Design review of a minibinder against ribosomal protein L30e

The surface in question on 50S ribosomal protein L30e from Nitrososphaerota is formed by helices at the two ends of the chain. The N-terminal helix presents lysine and valine, while the C-terminal helix presents mostly alanine and glutamate.

Target sequence: MKVLEKVIRDAVAADKYKSGVKEVLQSVKGTKLIIVSKSIDSADRAKLEEQAKAANVAVYEYHGTSVQLGKLCNKPFRITAIAIKSGTAAEIEAIMAEKEAAAAK

Starting minibinder, 94 residues: GSNILSIIVRAKDLDDPTSKSYKRVFKAMADKRYAEVYWAFRDKNGNVLGYGAQDLKKDKNGNMKADDIDDIIDKIRKKAKTVGAKTVRVILVD

This is the structural model for those sequences.
Amino acid sequence: MKVLEKVIRDAVAADKYKSGVKEVLQSVKGTKLIIVSKSIDSADRAKLEEQAKAANVAVYEYHGTSVQLGKLCNKPFRITAIAIKSGTAAEIEAIMAEKEAAAAK
Amino acid sequence: GSNILSIIVRAKDLDDPTSKSYKRVFKAMADKRYAEVYWAFRDKNGNVLGYGAQDLKKDKNGNMKADDIDDIIDKIRKKAKTVGAKTVRVILVD
């Protein structure tokens, strides 16, 4: 997805992110979008979803593994969860709209 | 492509094709730069009620039939009514 990749790359380049399950859980407030890899442990996923819902933060499940998500973020290590701290509301909503439209099909 | 245009309108304004909001959304969808449209429905408190997406399916010259644009706006309008949306953010993407 073009918009997702742009938002991730911009946030990483500007150091406007937190990566890691614990780091994301500690910084949900002020987060624009939480991205989780498909390989995330179900208990961690449930904690993230619960806290994100309480803070009205969208959670996006990236289709790839934590290795692939790390590569998307231009990192040589795996990333299981990342909190994106930048991006416009329009960008975030386009990301979520495309995901939901794809899921409905 | 990372060109994004965002338009926020009252859901009610999509009932009237002569409203400024309807015309603005129509013009944005007709603009040759954009290939996809997304939308987000919100209630009066700003809570997200739902999302949607549509490929604009423009021809080689970037053109799209006016009736097809009106059909997409009508779909958005109907979905907005179904979920009880107060506002709709319409997002055009190249």

Every structure and binding outcome described here is computed rather than measured. Each mutant is made from the current lead, the best design so far, and compared with it. The starting design is the first lead, and the calculation cannot place it reliably on the target.

1. G1->N + I4->A + S6->D + I91->N gives a poorer predicted binder. The mutations alter the binder's N-terminus and make its first and fourth strands less hydrophobic. Neither design has a dependable binding mode, so contacts cannot explain the difference.

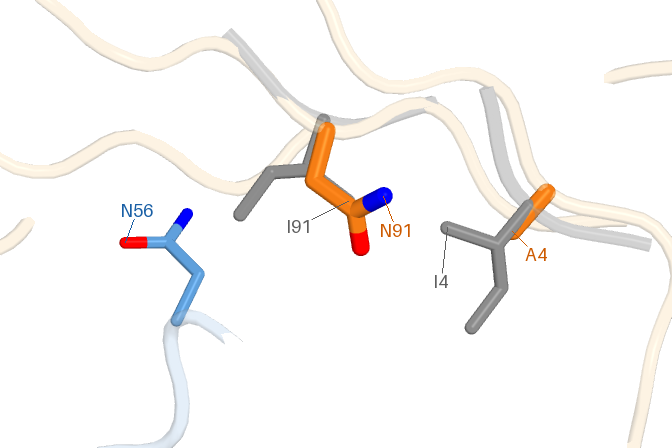
I91->N and I4->A with target N56, the old binder overlaid on the new pose, with old side chains gray, new ones orange and target residues blue. Throughout, dashed lines are the polar contacts of just the one model drawn; the text follows the consensus of the predictions, so the two can differ.

2. S2->L raises predicted affinity greatly, and this mutant becomes the current lead. The binder now takes a defined position, with L2 in its N-terminal loop lying against target K2, V3 and K6. Leucine probably supplies a nonpolar anchor that serine cannot, covering the valine and the hydrocarbon stems of the lysines.

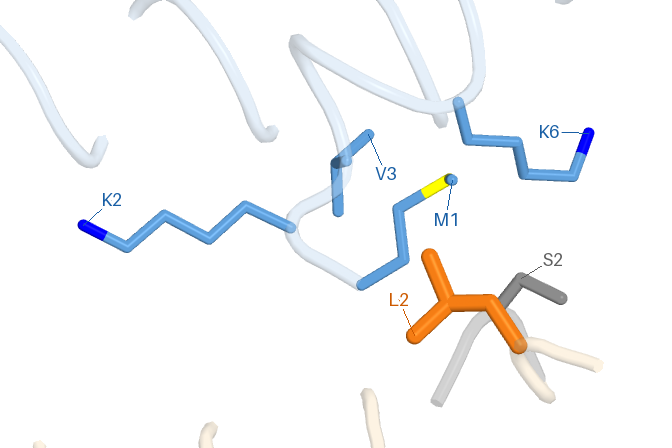
S2->L with target M1, K2, V3 and K6.

3. I4->T + I91->T is strongly disfavored by the calculation. In the lead, binder I4 on the first strand meets target V3 and E91, and binder I91 on the fourth meets target A90, E93 and A94. The mutant has no reliable placement. Threonine keeps the branched shape but is smaller and polar, which may suit one or both sites poorly.

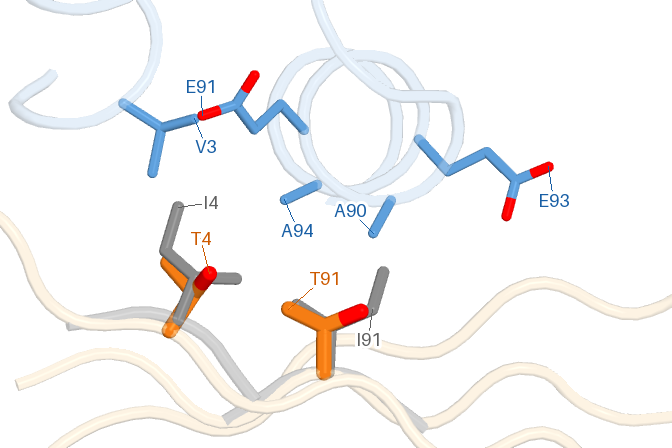
I91->T and I4->T with target V3, A90, E91, E93 and A94.

4. I91->H alone makes predicted affinity much lower. Replacing the isoleucine that rests on target A90, E93 and A94 is enough to leave the binding mode uncertain. A polar, flat ring is probably a poor match for the alanine methyl groups on this helix face.

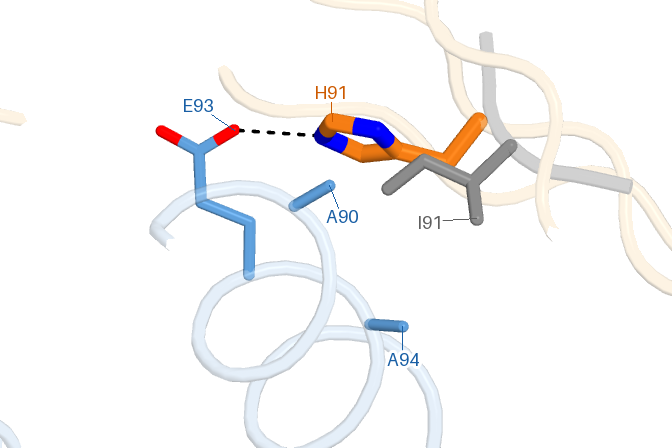
I91->H beside target A90, E93 and A94.

5. For Y38->A, the predicted effect is negative. Binder Y38, on the second strand, covers target A94, A97 and E98, whereas alanine only grazes A94 and A97. Binder A53 now settles against target A97, and binder E36 approaches the like-charged target E98. The ring seems to fill space that a methyl group cannot.

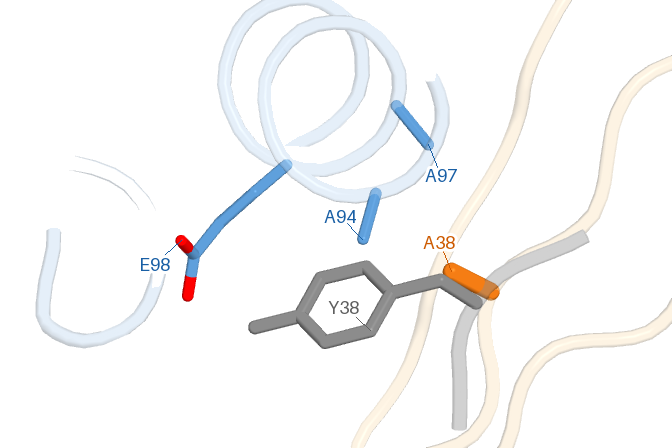
Y38->A with target A94, A97 and E98.

6. A53->M + V93->L is a far poorer predicted binder. In the lead, A53 on the binder's third strand brushes target A97 and A101, while V93 on its fourth contacts target V3. With both enlarged, the complex is no longer predicted with confidence. Crowding is plausible, although neither mutation is tested alone.

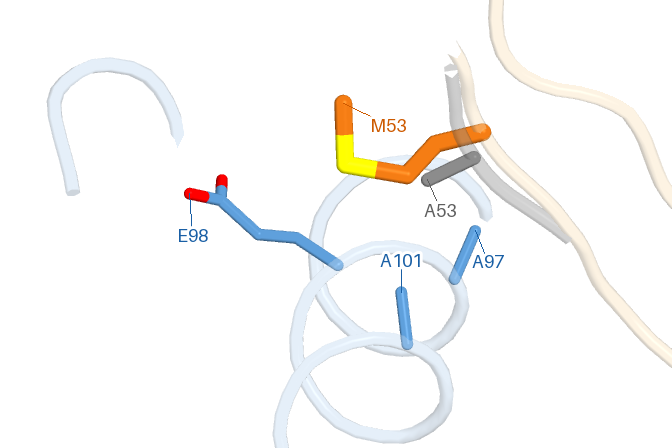
A53->M with target A97, E98 and A101.

7. With A53->R + K57->P + K86->V + R89->N, predicted affinity decreases sharply. Binder R53 gains contact with target E98 and A101. On the fourth strand, however, binder R89 gives up its contact with target A90 and its salt bridge to target E93, with which asparagine makes only a hydrogen bond. Binder I91 also loses target A94. Binder positions 57 and 86 make no lasting contact either way. The fourth-strand losses may outweigh the gain at position 53.

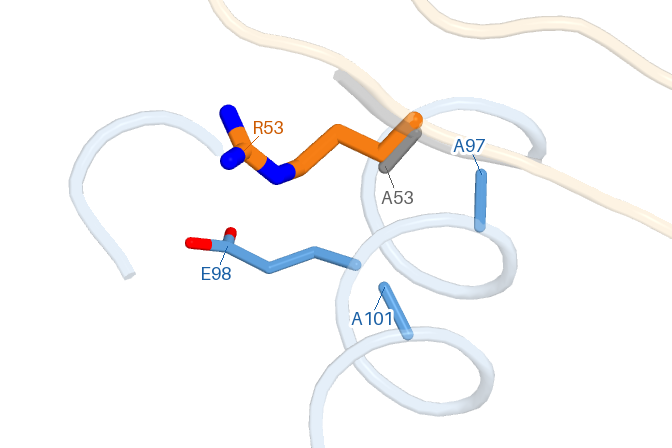
A53->R with target A97, E98 and A101.

8. N3->S + T18->K + Y38->F + W39->I is a better predicted binder, and all four mutations pass into the current lead. Binder F38 covers target A94, A97 and E98 as tyrosine did, position 39 still only skims target A97, and loop positions 3 and 18 make no persistent contact. Binder E36 moves near target E98, which is unlikely to help. The contacts do not explain the gain.

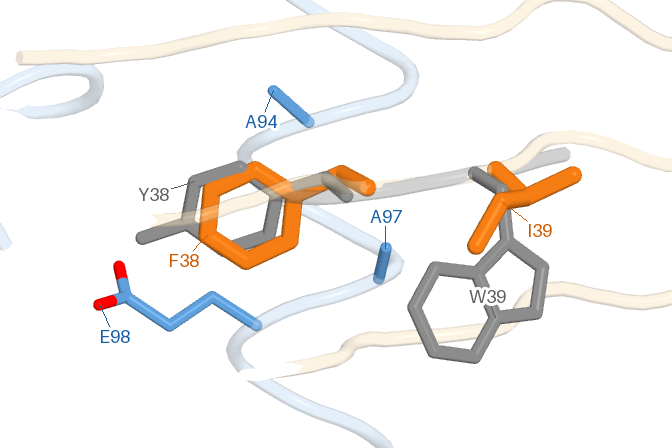
Y38->F and W39->I with target A94, A97 and E98.

9. I4->M + I39->K + R89->V + I91->L has a strongly negative predicted effect. In the lead, these binder positions touch target V3, A90, E93, A94 and, marginally, A97, but the mutant cannot be placed reliably. Valine cannot replace the salt bridge from binder R89 to target E93, and the reshaped hydrophobic side chains may fit less well. Their separate contributions are unknown.

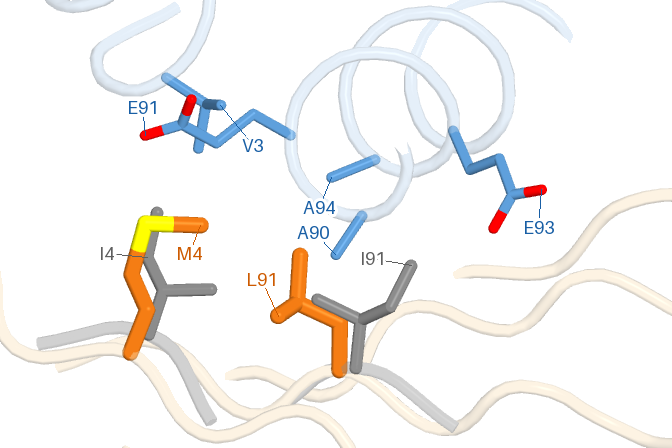
I91->L and I4->M with target V3, A90, E91, E93 and A94.

10. With R10->T + R42->K, predicted affinity increases, and the current lead takes on both mutations. On the binder's second strand, K42 keeps the salt bridge that arginine made to target E93. Binder position 10, on the first strand, has no stable target contact before or after. The contacts offer no reason for the improvement.

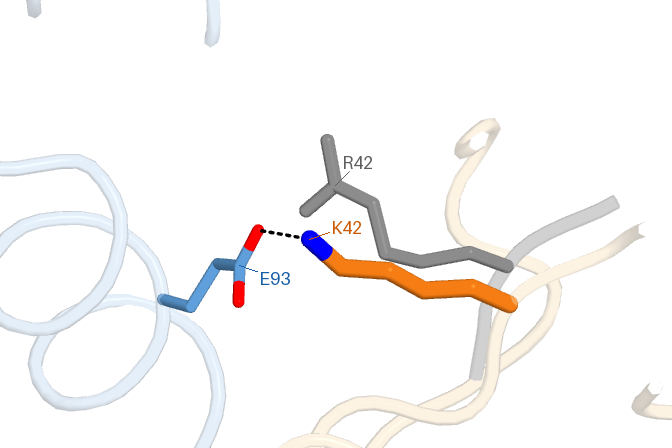
R42->K beside target E93.

11. I4->P + Y51->F is disfavored by the calculation. Binder P4 still meets target V3 and E91. On the third strand, binder F51 still lies across target E93, M96, A97 and E100, but lacks the tyrosine's backbone hydrogen bond with E100. Binder L2 also lets go of target K2, V3 and K6, perhaps because proline redirects the neighboring loop. Either loss could matter.

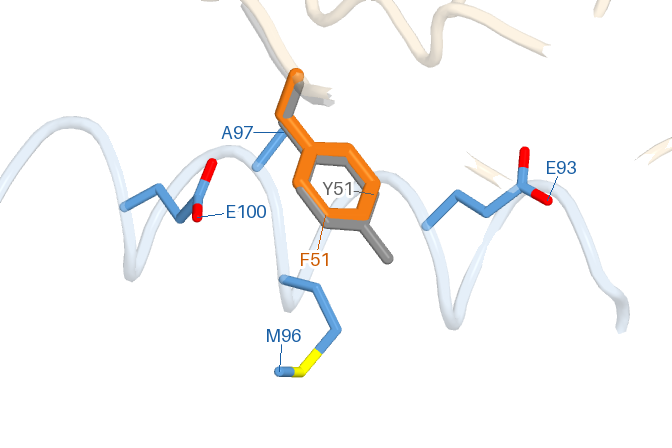
Y51->F with target E93, M96, A97 and E100.

12. L2->V leaves predicted affinity essentially unchanged, and the lead keeps leucine. Valine holds target K2 and K6 but loses V3, while binder D94 gains a salt bridge to target K2. A smaller aliphatic residue seems adequate in this loop, possibly helped by the new charge pair.

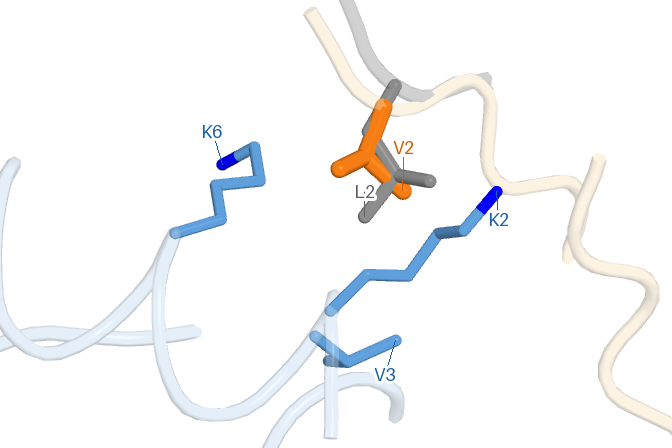
L2->V with target K2, V3 and K6.

13. The predicted effect of F38->Y is about neutral, so phenylalanine stays. The restored hydroxyl adds a hydrogen bond to target E98, and the ring still covers target A94, A97 and E98. The ring therefore appears to be the useful part, and Y38->F alone is unlikely to account for the gain in mutant 8.

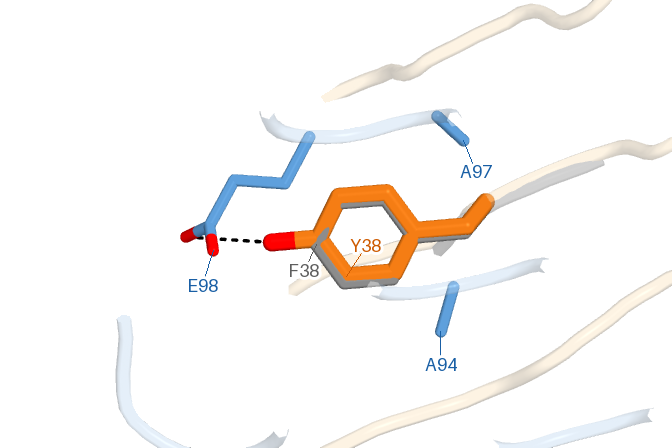
F38->Y with target A94, A97 and E98.

14. Y51->M + V93->A yields much lower predicted affinity. Binder M51 keeps target E93, M96 and A97 but loses both the packing and the hydrogen bond at E100. Binder A93 no longer reaches target V3. Weakening contact with both target helices at once may explain the size of the drop.

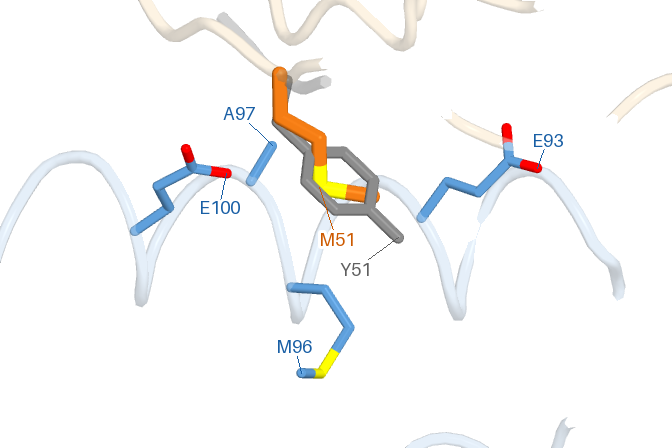
Y51->M with target E93, M96, A97 and E100.

15. Y51->T by itself makes a poorer predicted binder. Threonine touches target A97 and hydrogen-bonds to target E100, but loses the ring's wider coverage of target E93, M96 and E100. A hydroxyl on a short side chain apparently cannot substitute for that broad surface.

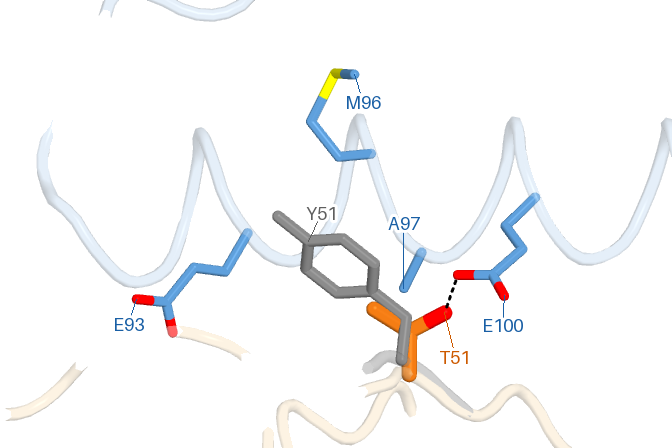
Y51->T with target E93, M96, A97 and E100.

16. R89->K is heavily disfavored by the calculation. Lysine retains the contact with target A90 and the salt bridge to target E93, and also rests against E93, so the contacts do not account for the result. Arginine's flat guanidinium group may offer a geometry that charge alone does not.

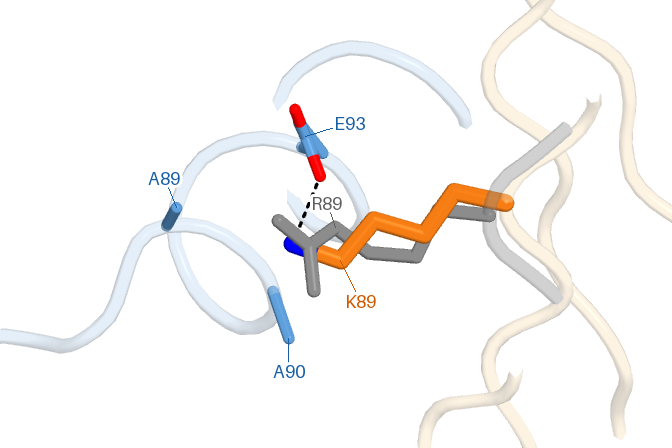
R89->K with target A89, A90 and E93.

17. With L2->E + I91->Y, predicted affinity falls steeply. Binder L2 had engaged target K2, V3 and K6, and binder I91 had engaged target A90, E93 and A94. No trustworthy arrangement remains, even though glutamate might have paired with the lysines. Tyrosine at position 91 may fit badly, as histidine seems to, but losing the leucine could also contribute.

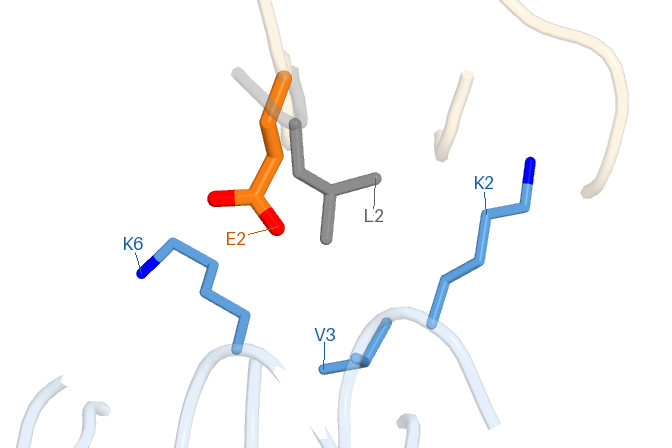
L2->E with target K2, V3 and K6, the mutant overlaid on the earlier design's pose.

18. I4->K + S6->Y + E36->R + D94->I produces a much poorer predicted binder. In the lead, binder I4 contacts target V3 and E91, binder S6 grazes target A90, binder E36 sits near target E98, and the binder's terminal D94 makes a backbone hydrogen bond with target K2. The mutant's position on the target is unresolved. Any relief of repulsion at position 36 may be outweighed by charge at position 4 or bulk at position 6, though no mutation is isolated.

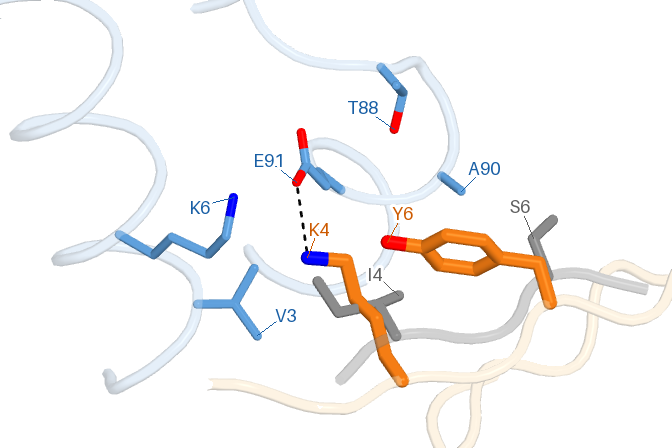
I4->K and S6->Y with target V3, K6, T88, A90 and E91.

The best design overall is mutant 10, which carries S2->L + N3->S + R10->T + T18->K + Y38->F + W39->I + R42->K. It is a far better predicted binder than the start, and its interface is modelled with confidence.

Final sequence: GLSILSIIVTAKDLDDPKSKSYKRVFKAMADKRYAEVFIAFKDKNGNVLGYGAQDLKKDKNGNMKADDIDDIIDKIRKKAKTVGAKTVRVILVD

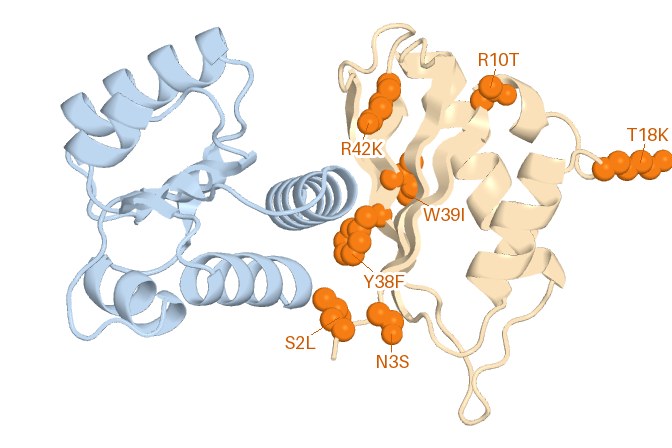
The final complex, with the target pale blue, the binder pale orange and side chains that differ from the start as orange spheres.

Against this target, the predictions favor a sheet that lays nonpolar side chains across the alanine-rich C-terminal helix, with an adjoining loop reaching the N-terminal helix. At binder position 2 they favor leucine or valine against target K2 and K6. Along the C-terminal helix they favor isoleucine at binder position 91 over target A90 and A94, phenylalanine or tyrosine at position 38 over target A94 and A97, and tyrosine at position 51 spanning target E93 to E100. Target E93 pairs with binder K42 and R89, and at position 89 arginine is strongly preferred to lysine. Binder I4 and V93 cover target V3 and appear worth keeping, although they are changed only in combination with other mutations.

The predictions argue against small side chains at binder positions 38 and 51, serine at position 2 and histidine at position 91. Less certainly, they disfavor other replacements of binder I91 and added bulk at position 53. An extra hydrogen bond to target E98 brings no predicted gain, so preserving close nonpolar fit appears to matter more than adding polar contacts.